Side-chain changes in a minibinder against a DUF4160 domain-containing protein

The target was a DUF4160 domain-containing protein from Eubacteriales, possibly a single domain of it. The site lay near its C-terminus, on a helix and the loop that follows. A 91-residue minibinder faced it with two helices. All structures and binding outcomes here were computed, and none was measured in the lab.

Target sequence: MPKYYEFKVCGYYLYYTASCVIEAMHVHASDRKLTEAGSAKFFVKNDGDTTLEKQGSLTDREVRKIRAFIKEHYKEMYLKWVELADTGFYGEK

Starting binder: QQQQQEEEWEEEQEEAFQAAFRARLREVMEIIQDIVQDALANGNPEEGEALQQREQALIKAFIKRRLAIRRRYRKLLREKKKAQEQQKKKG

A model of the two together, with the target as the first chain:
């Protein structure tokens, strides 16, 4: 699972799955590598806003902090996304 | 009539692929340009130069991956057409 960054954001790694050719740009958040049971998942829109698909074990405060981080850095994250994925931002035609 | 509808469907899929490819390439180039302009505006030319050097590699990787998907898709379409032609010759 490729990571967006080597550092944690709010105690969680942010990563994505390269095998999802039909899913729009997304961000998984997990404190353990590759564990989906407790992970959160966000879809990223073209303005950096997100749709929370799954909250996992994250608190509302942690979700808000991660969403703020994505809003600030989504363009850089998008460049990492397009290196491996064929889709673009969430809500595109 | 069925064969004509399949050919129109295949052409629509190719056109959709080309449209999506061009849209993604435009987005990548626009986002790279935005980040470069932000770095230059903030007086950080070293970050701007580093991203410009990475830009060609990012675009190359994107194009290479999309062309490989297109090749696989075209190969599957050719195999499907050959199977249909063999079925028609037997029928």
């Amino acid at each position: 699972m490729p990571k967006y960054y080597e550092f944690k954001v709010c105690g969680y790694y942010l990563y994505y799955t390269a095998s999802c050719v039909i899913e729009a740009m997304h961000v998984h958040a997990s404190d353990r590598k590759l564990t989906e049971a407790g992970s959160a998942k966000f879809f990223v829109k073209n303005d950096g806003d997100t749709t929370l698909e799954k909250q996992g074990s994250l608190t509302d405060r942690e979700v808000r902090k991660i969403r703020a981080f994505i809003k600030e850095h989504y363009k850089e994250m998008y460049l990492k996304w397009v290196e491996l994925a064929d889709t673009g931002f969430y809500g595109e035609k | 009539q069925q064969q004509q509808q399949e050919e129109e469907w295949e052409e629509e899929q190719e056109e959709a692929f080309q449209a999506a490819f061009r849209a993604r390439l435009r987005e990548v180039m626009e986002i790279i340009q935005d980040i470069v302009q932000d770095a230059l505006a903030n007086g950080n030319p070293e970050e701007g130069e580093a991203l410009q050097q990475r830009e060609q590699a990012l675009i190359k990787a994107f194009i290479k991956r999309r062309l490989a998907i297109r090749r696989r898709y075209r190969k599957l379409l050719r195999e499907k057409k050959k199977a249909q032609e063999q079925q028609k010759k037997k029928g």

The first step was R24F/R65F. Binder Arg24 had rested on target Thr87 and Gly88 and paired with Glu92. Binder Arg65 had hydrogen-bonded to the backbone of target Val82, Glu83 and Ala85, touched Leu84 and paired with Asp86. The variant came out behind the starting design in the prediction and could not be placed reliably. Phenylalanine offers neither charge nor hydrogen bonds, which may have mattered at either position.

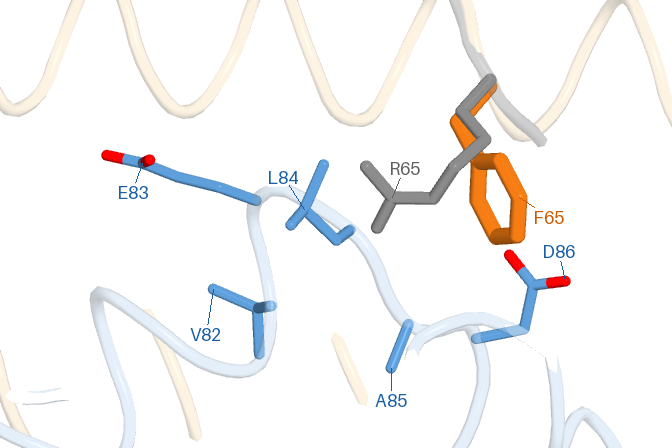
R65F laid onto the earlier pose near target Val82 to Asp86, with the old side chain gray, the new one orange and target residues blue. In every panel, a dashed line is a polar contact in that particular model; the text follows the consensus of the predictions, so the two can differ.

Next came L58K/R66D on the second helix, where Leu58 had lain against target Leu79 and Glu83, and Arg66 had hydrogen-bonded to the backbone of Asp86. The result was a poorer predicted binder, with an uncertain pose. A charge beside the target's leucine or an acid near its aspartate could each have been responsible.

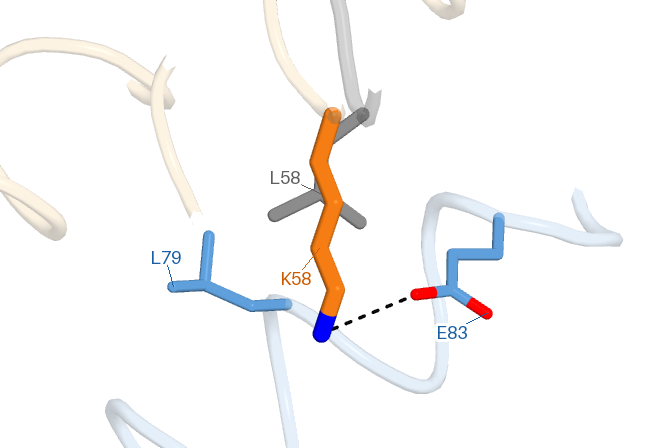
L58K with target Leu79 and Glu83.

R24N alone replaced the arginine that reached target Thr87, Gly88 and Glu92. Predicted binding was about level with the start, and the change was not kept. Although the pose was unresolved, this suggested that the salt bridge to Glu92 was dispensable.

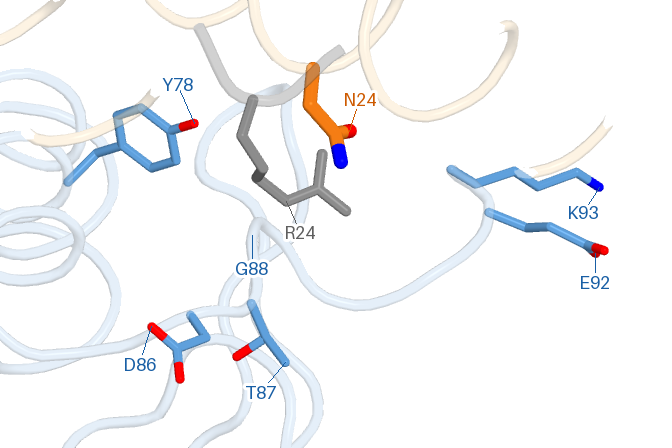
R24N with target Tyr78, Asp86, Thr87, Gly88 and Glu92.

I31L altered a first-helix residue nestled among target Lys75, Tyr78, Leu79 and Phe89. By the model, this variant was less likely to bind. No dependable pose emerged, but since leucine is similarly hydrophobic and differs in its branching, the patch probably selected for shape.

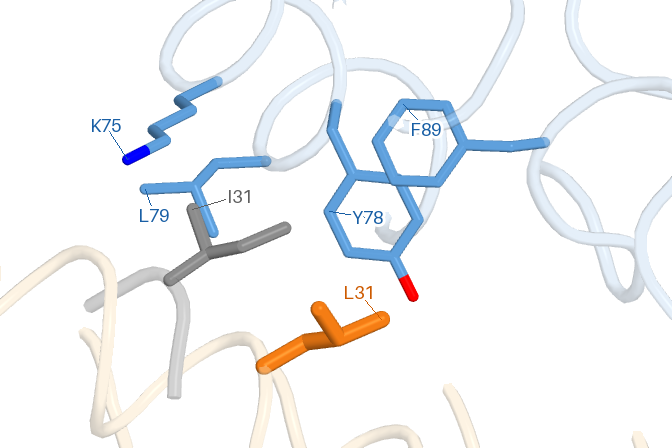
I31L with target Lys75, Tyr78, Leu79 and Phe89.

R65N shortened the binder side chain that bonded to the end of the target helix and paired with Asp86. It made little difference in the prediction and was set aside. Its contacts were uncertain, though a small polar residue was apparently an adequate substitute at this stage.

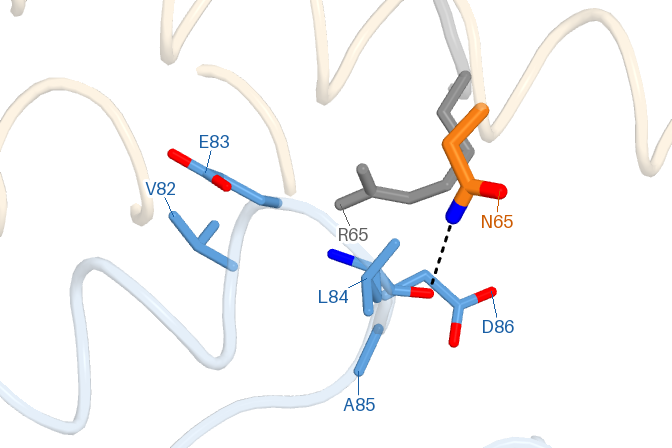
R65N with target Val82 to Asp86.

V28A/R65Y changed that same arginine along with binder Val28, which had touched target Val82. The pair was predicted to destabilize the complex, and the model settled on no clear arrangement. Lost packing at 28 or a bulky ring at 65 might explain it.

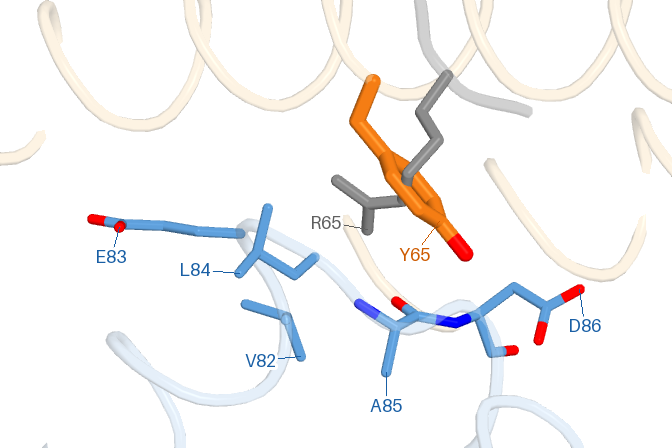
R65Y with target Val82 to Asp86.

In D34E/I35F, the outgoing Asp34 had formed a salt bridge with target Lys75, and Ile35 had packed against Lys75 and Leu79. This variant came out ahead in the prediction and became the best design so far. Phe35 met target Tyr74, Lys75, Tyr78 and Phe89, while Glu34 held no consistent contact. Binder Arg24 also shifted from Glu92 toward Ala85 and Asp86. The larger ring plausibly covered more nonpolar surface, but the two changes were not separated.

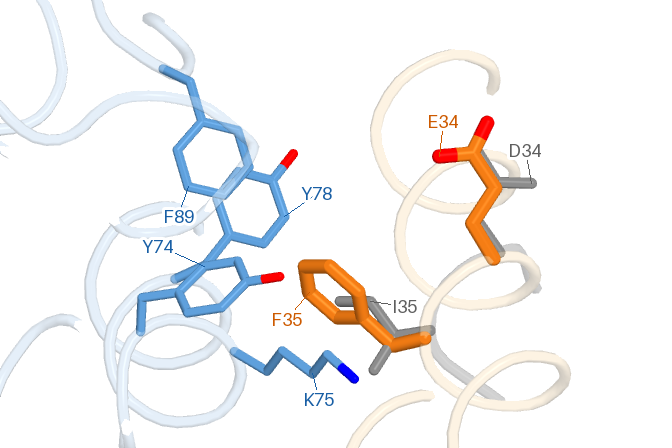
I35F and D34E with target Tyr74, Lys75, Tyr78 and Phe89, the old binder laid onto the new pose.

R54Y was made on that design. Binder Arg54, originally paired with target Glu83, now only leaned on Leu79. The variant was expected to be a stronger binder and was carried forward. Tyr54 packed against Leu79 and Glu83 and hydrogen-bonded to both the Leu79 backbone and Glu83, so a long ring with a polar tip seemed to suit this mixed surface. Elsewhere, binder Arg24 and Glu27 gained hydrogen bonds to target Tyr78, and Phe35 left Tyr74.

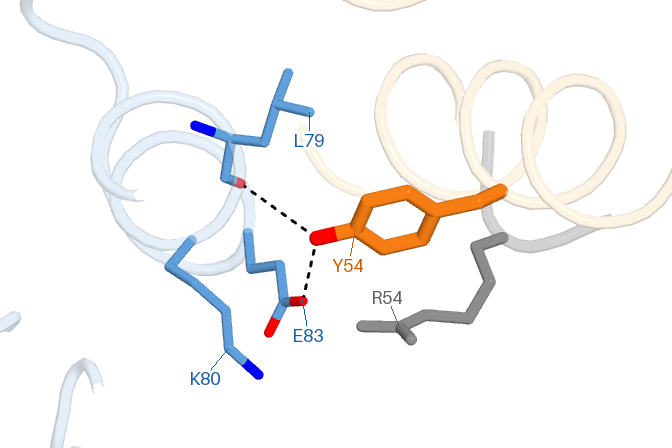
R54Y with target Leu79, Lys80 and Glu83, the old binder laid onto the new pose.

The next step was R24Q/F62Y. Binder Arg24 had been bonded to target Tyr78 and lay over Thr87 and Gly88, while Phe62 touched Asp86. The variant fell far behind the best design so far in the prediction, with no trustworthy pose. The earlier tolerance of asparagine at 24 cast some suspicion on the tyrosine, although that test had used a different background.

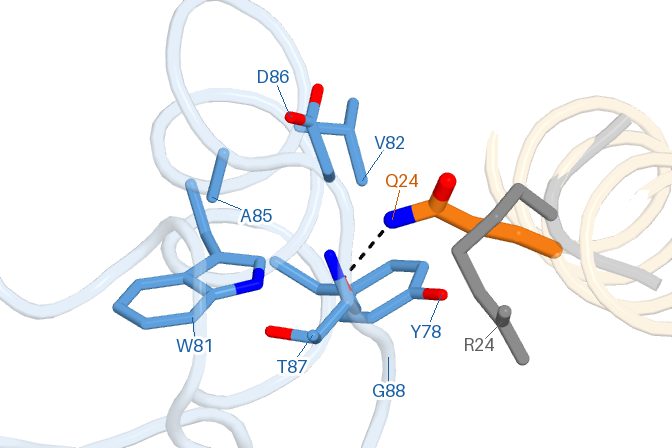
R24Q with target Tyr78, Val82, Asp86, Thr87 and Gly88.

F35D replaced the binder ring that by now lay on target Lys75, Glu76 and Leu79. It gave a much poorer predicted binder whose placement was unclear. Aspartate probably removed hydrophobic cover from Leu79 while bringing a like charge close to Glu76.

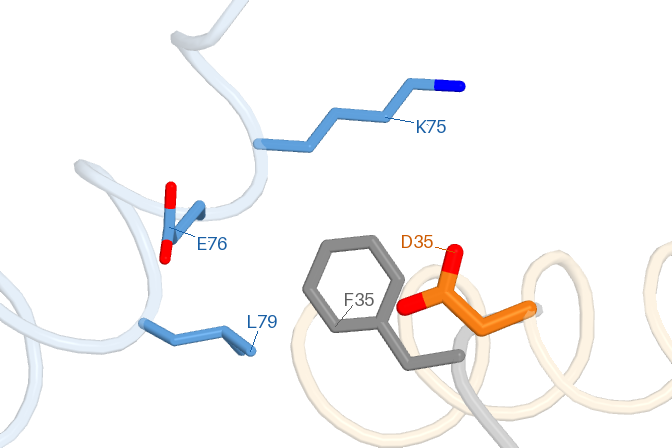
F35D with target Lys75, Glu76 and Leu79.

Y54H exchanged the tyrosine that packed and hydrogen-bonded at target Leu79 and Glu83. By the model, binding became far less likely. His54 still touched Leu79 and bonded to Glu83, but lacked the backbone bond and the packing on Glu83. Binder Arg24 and Glu27 also lost their bonds to target Tyr78. The shorter ring apparently could not span what tyrosine had.

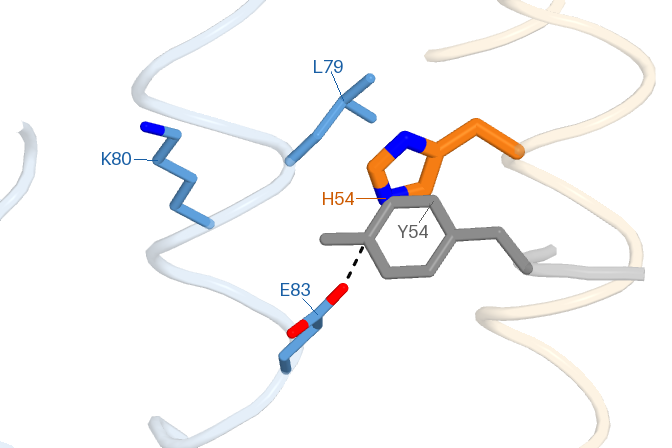
Y54H with target Leu79, Lys80 and Glu83.

E34N/F62Y changed binder Glu34, which in the best design so far packed on target Lys75 and formed a salt bridge with it, and Phe62, which touched Asp86. This variant was expected to be a much weaker binder. Asn34 found no lasting partner, Tyr62 only grazed target Val82, and the hydrogen bonds to Tyr78 were lost. Either the missing charge or the added hydroxyl could have contributed.

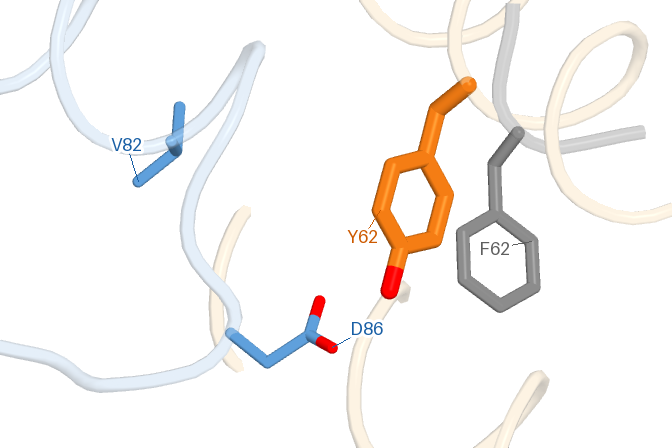
F62Y with target Val82 and Asp86, the old binder laid onto the new pose.

E34Q/R65I removed the same salt bridge to target Lys75, along with binder Arg65's bonds to the backbone from Val82 to Ala85 and its pairing with Asp86. It was predicted to destabilize the complex greatly, and no reliable pose was found. Glutamine kept the length without the charge, and isoleucine could not bond to the exposed backbone, so both were plausible causes.

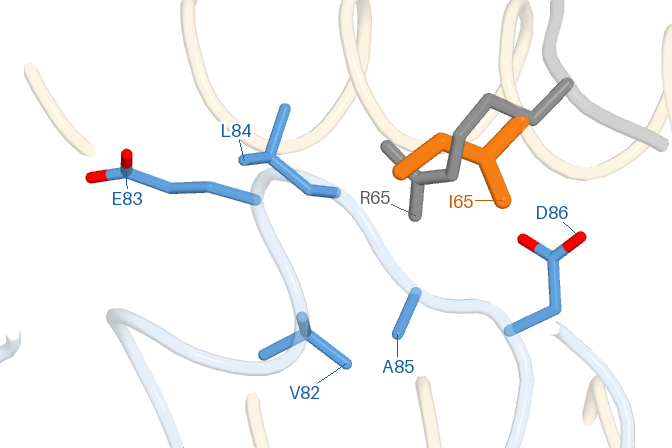
R65I laid onto the earlier pose near target Val82 to Asp86.

F62R, made alone, replaced the binder ring beside target Asp86. It came out far behind in the prediction. Arg62 did form a salt bridge with Asp86 and a hydrogen bond to the Ala85 backbone, so its own contacts did not explain the result. Binder Arg24 and Glu27 lost their bonds to target Tyr78, hinting that the new pairing came at a cost to the wider fit.

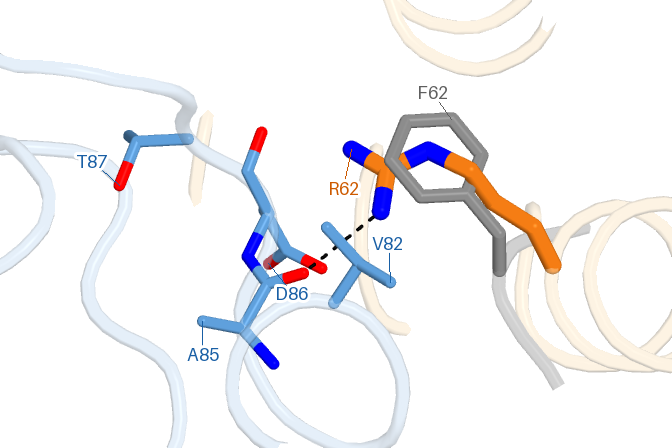
F62R with target Val82, Ala85, Asp86 and Thr87.

E34T changed only the glutamate paired with target Lys75. The variant was a far poorer predicted binder. Thr34 made no stable contact, and the bonds to target Tyr78 again disappeared. Together with the asparagine and glutamine variants, this suggested a need for an acid at 34, though threonine's weak preference for helices may have added to the loss.

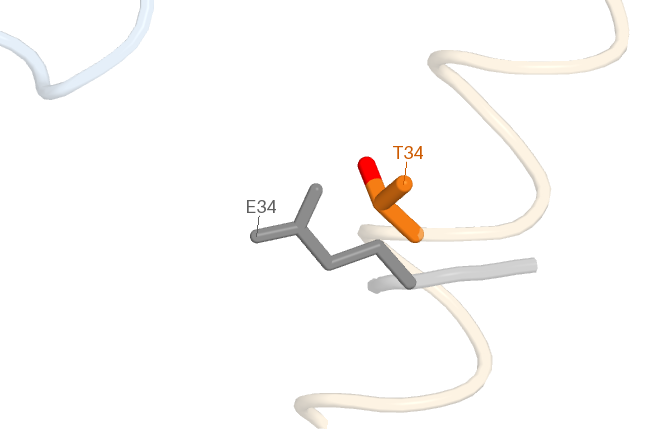
E34T, with the old binder laid onto the new pose and no target residue near enough to draw.

In E27N/I69H, binder Glu27 had hydrogen-bonded to target Tyr78 and packed on Tyr78 and Phe89, close to the like charge of Glu92. Binder Ile69 had touched Asp86. The variant came out far ahead in the prediction and was kept. Asn27 retained the Tyr78 and Phe89 contacts and added a hydrogen bond to Glu92, while His69 had no regular partner. Binder Phe17 reached target Asp86, and Arg24 moved onto Val82, leaving Tyr78, Thr87 and Gly88. Turning a repulsion into a hydrogen bond was the likeliest explanation, although neither change was tested alone.

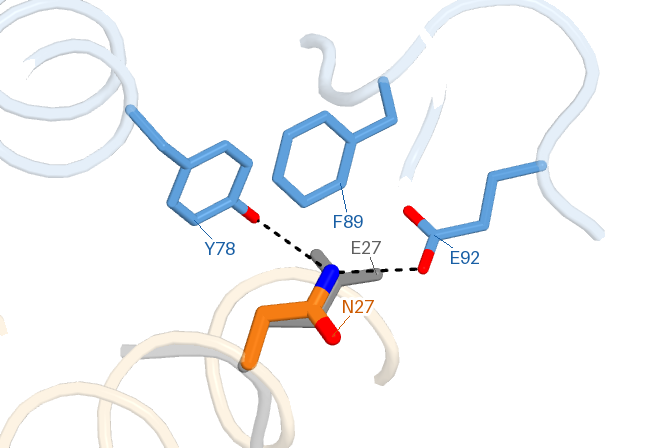
E27N with target Tyr78, Phe89 and Glu92.

That design was the best overall. It carried E27N/D34E/I35F/R54Y/I69H, had a confidently modelled interface, and was expected to be a much stronger binder than the start.

Final binder: QQQQQEEEWEEEQEEAFQAAFRARLRNVMEIIQEFVQDALANGNPEEGEALQQYEQALIKAFIKRRLAHRRRYRKLLREKKKAQEQQKKKG

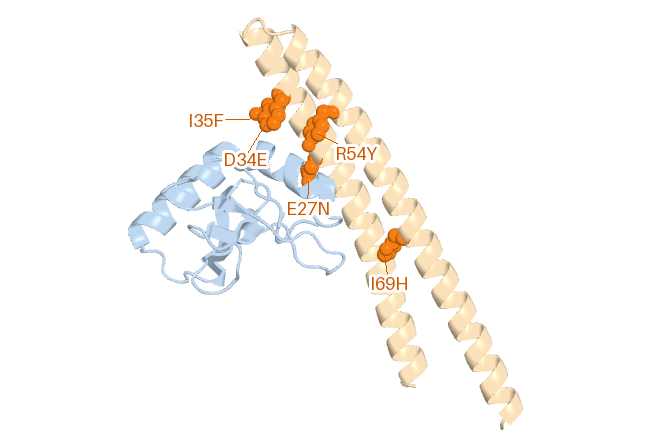
The whole final complex, with the target pale blue, the binder pale orange and side chains that differ from the start as orange spheres.

Along the target helix, the predictions favored hydrophobic cover around Leu79, supplied by binder Val28, Ile31, Ile32 and Phe35, with Leu58 and Phe62 on neighboring Val82. They also favored glutamate at 34 opposite target Lys75, and tyrosine at 54 to span Leu79 and Glu83. Toward the loop, they favored polar partners. Neutral Asn27 bridged target Tyr78 and Glu92, binder Arg26 paired with Glu92, and Arg24 and Arg65 engaged Asp86 and nearby backbone, though asparagine had been tolerated at each of those two positions early on.

The changes to avoid, by the model, were leucine at 31, threonine at 34, aspartate at 35, histidine at 54 and arginine at 62. Evidence from paired changes alone also argued against other neutral residues at 34, an acid at 27, tyrosine at 62, and aromatic or hydrophobic residues at 65.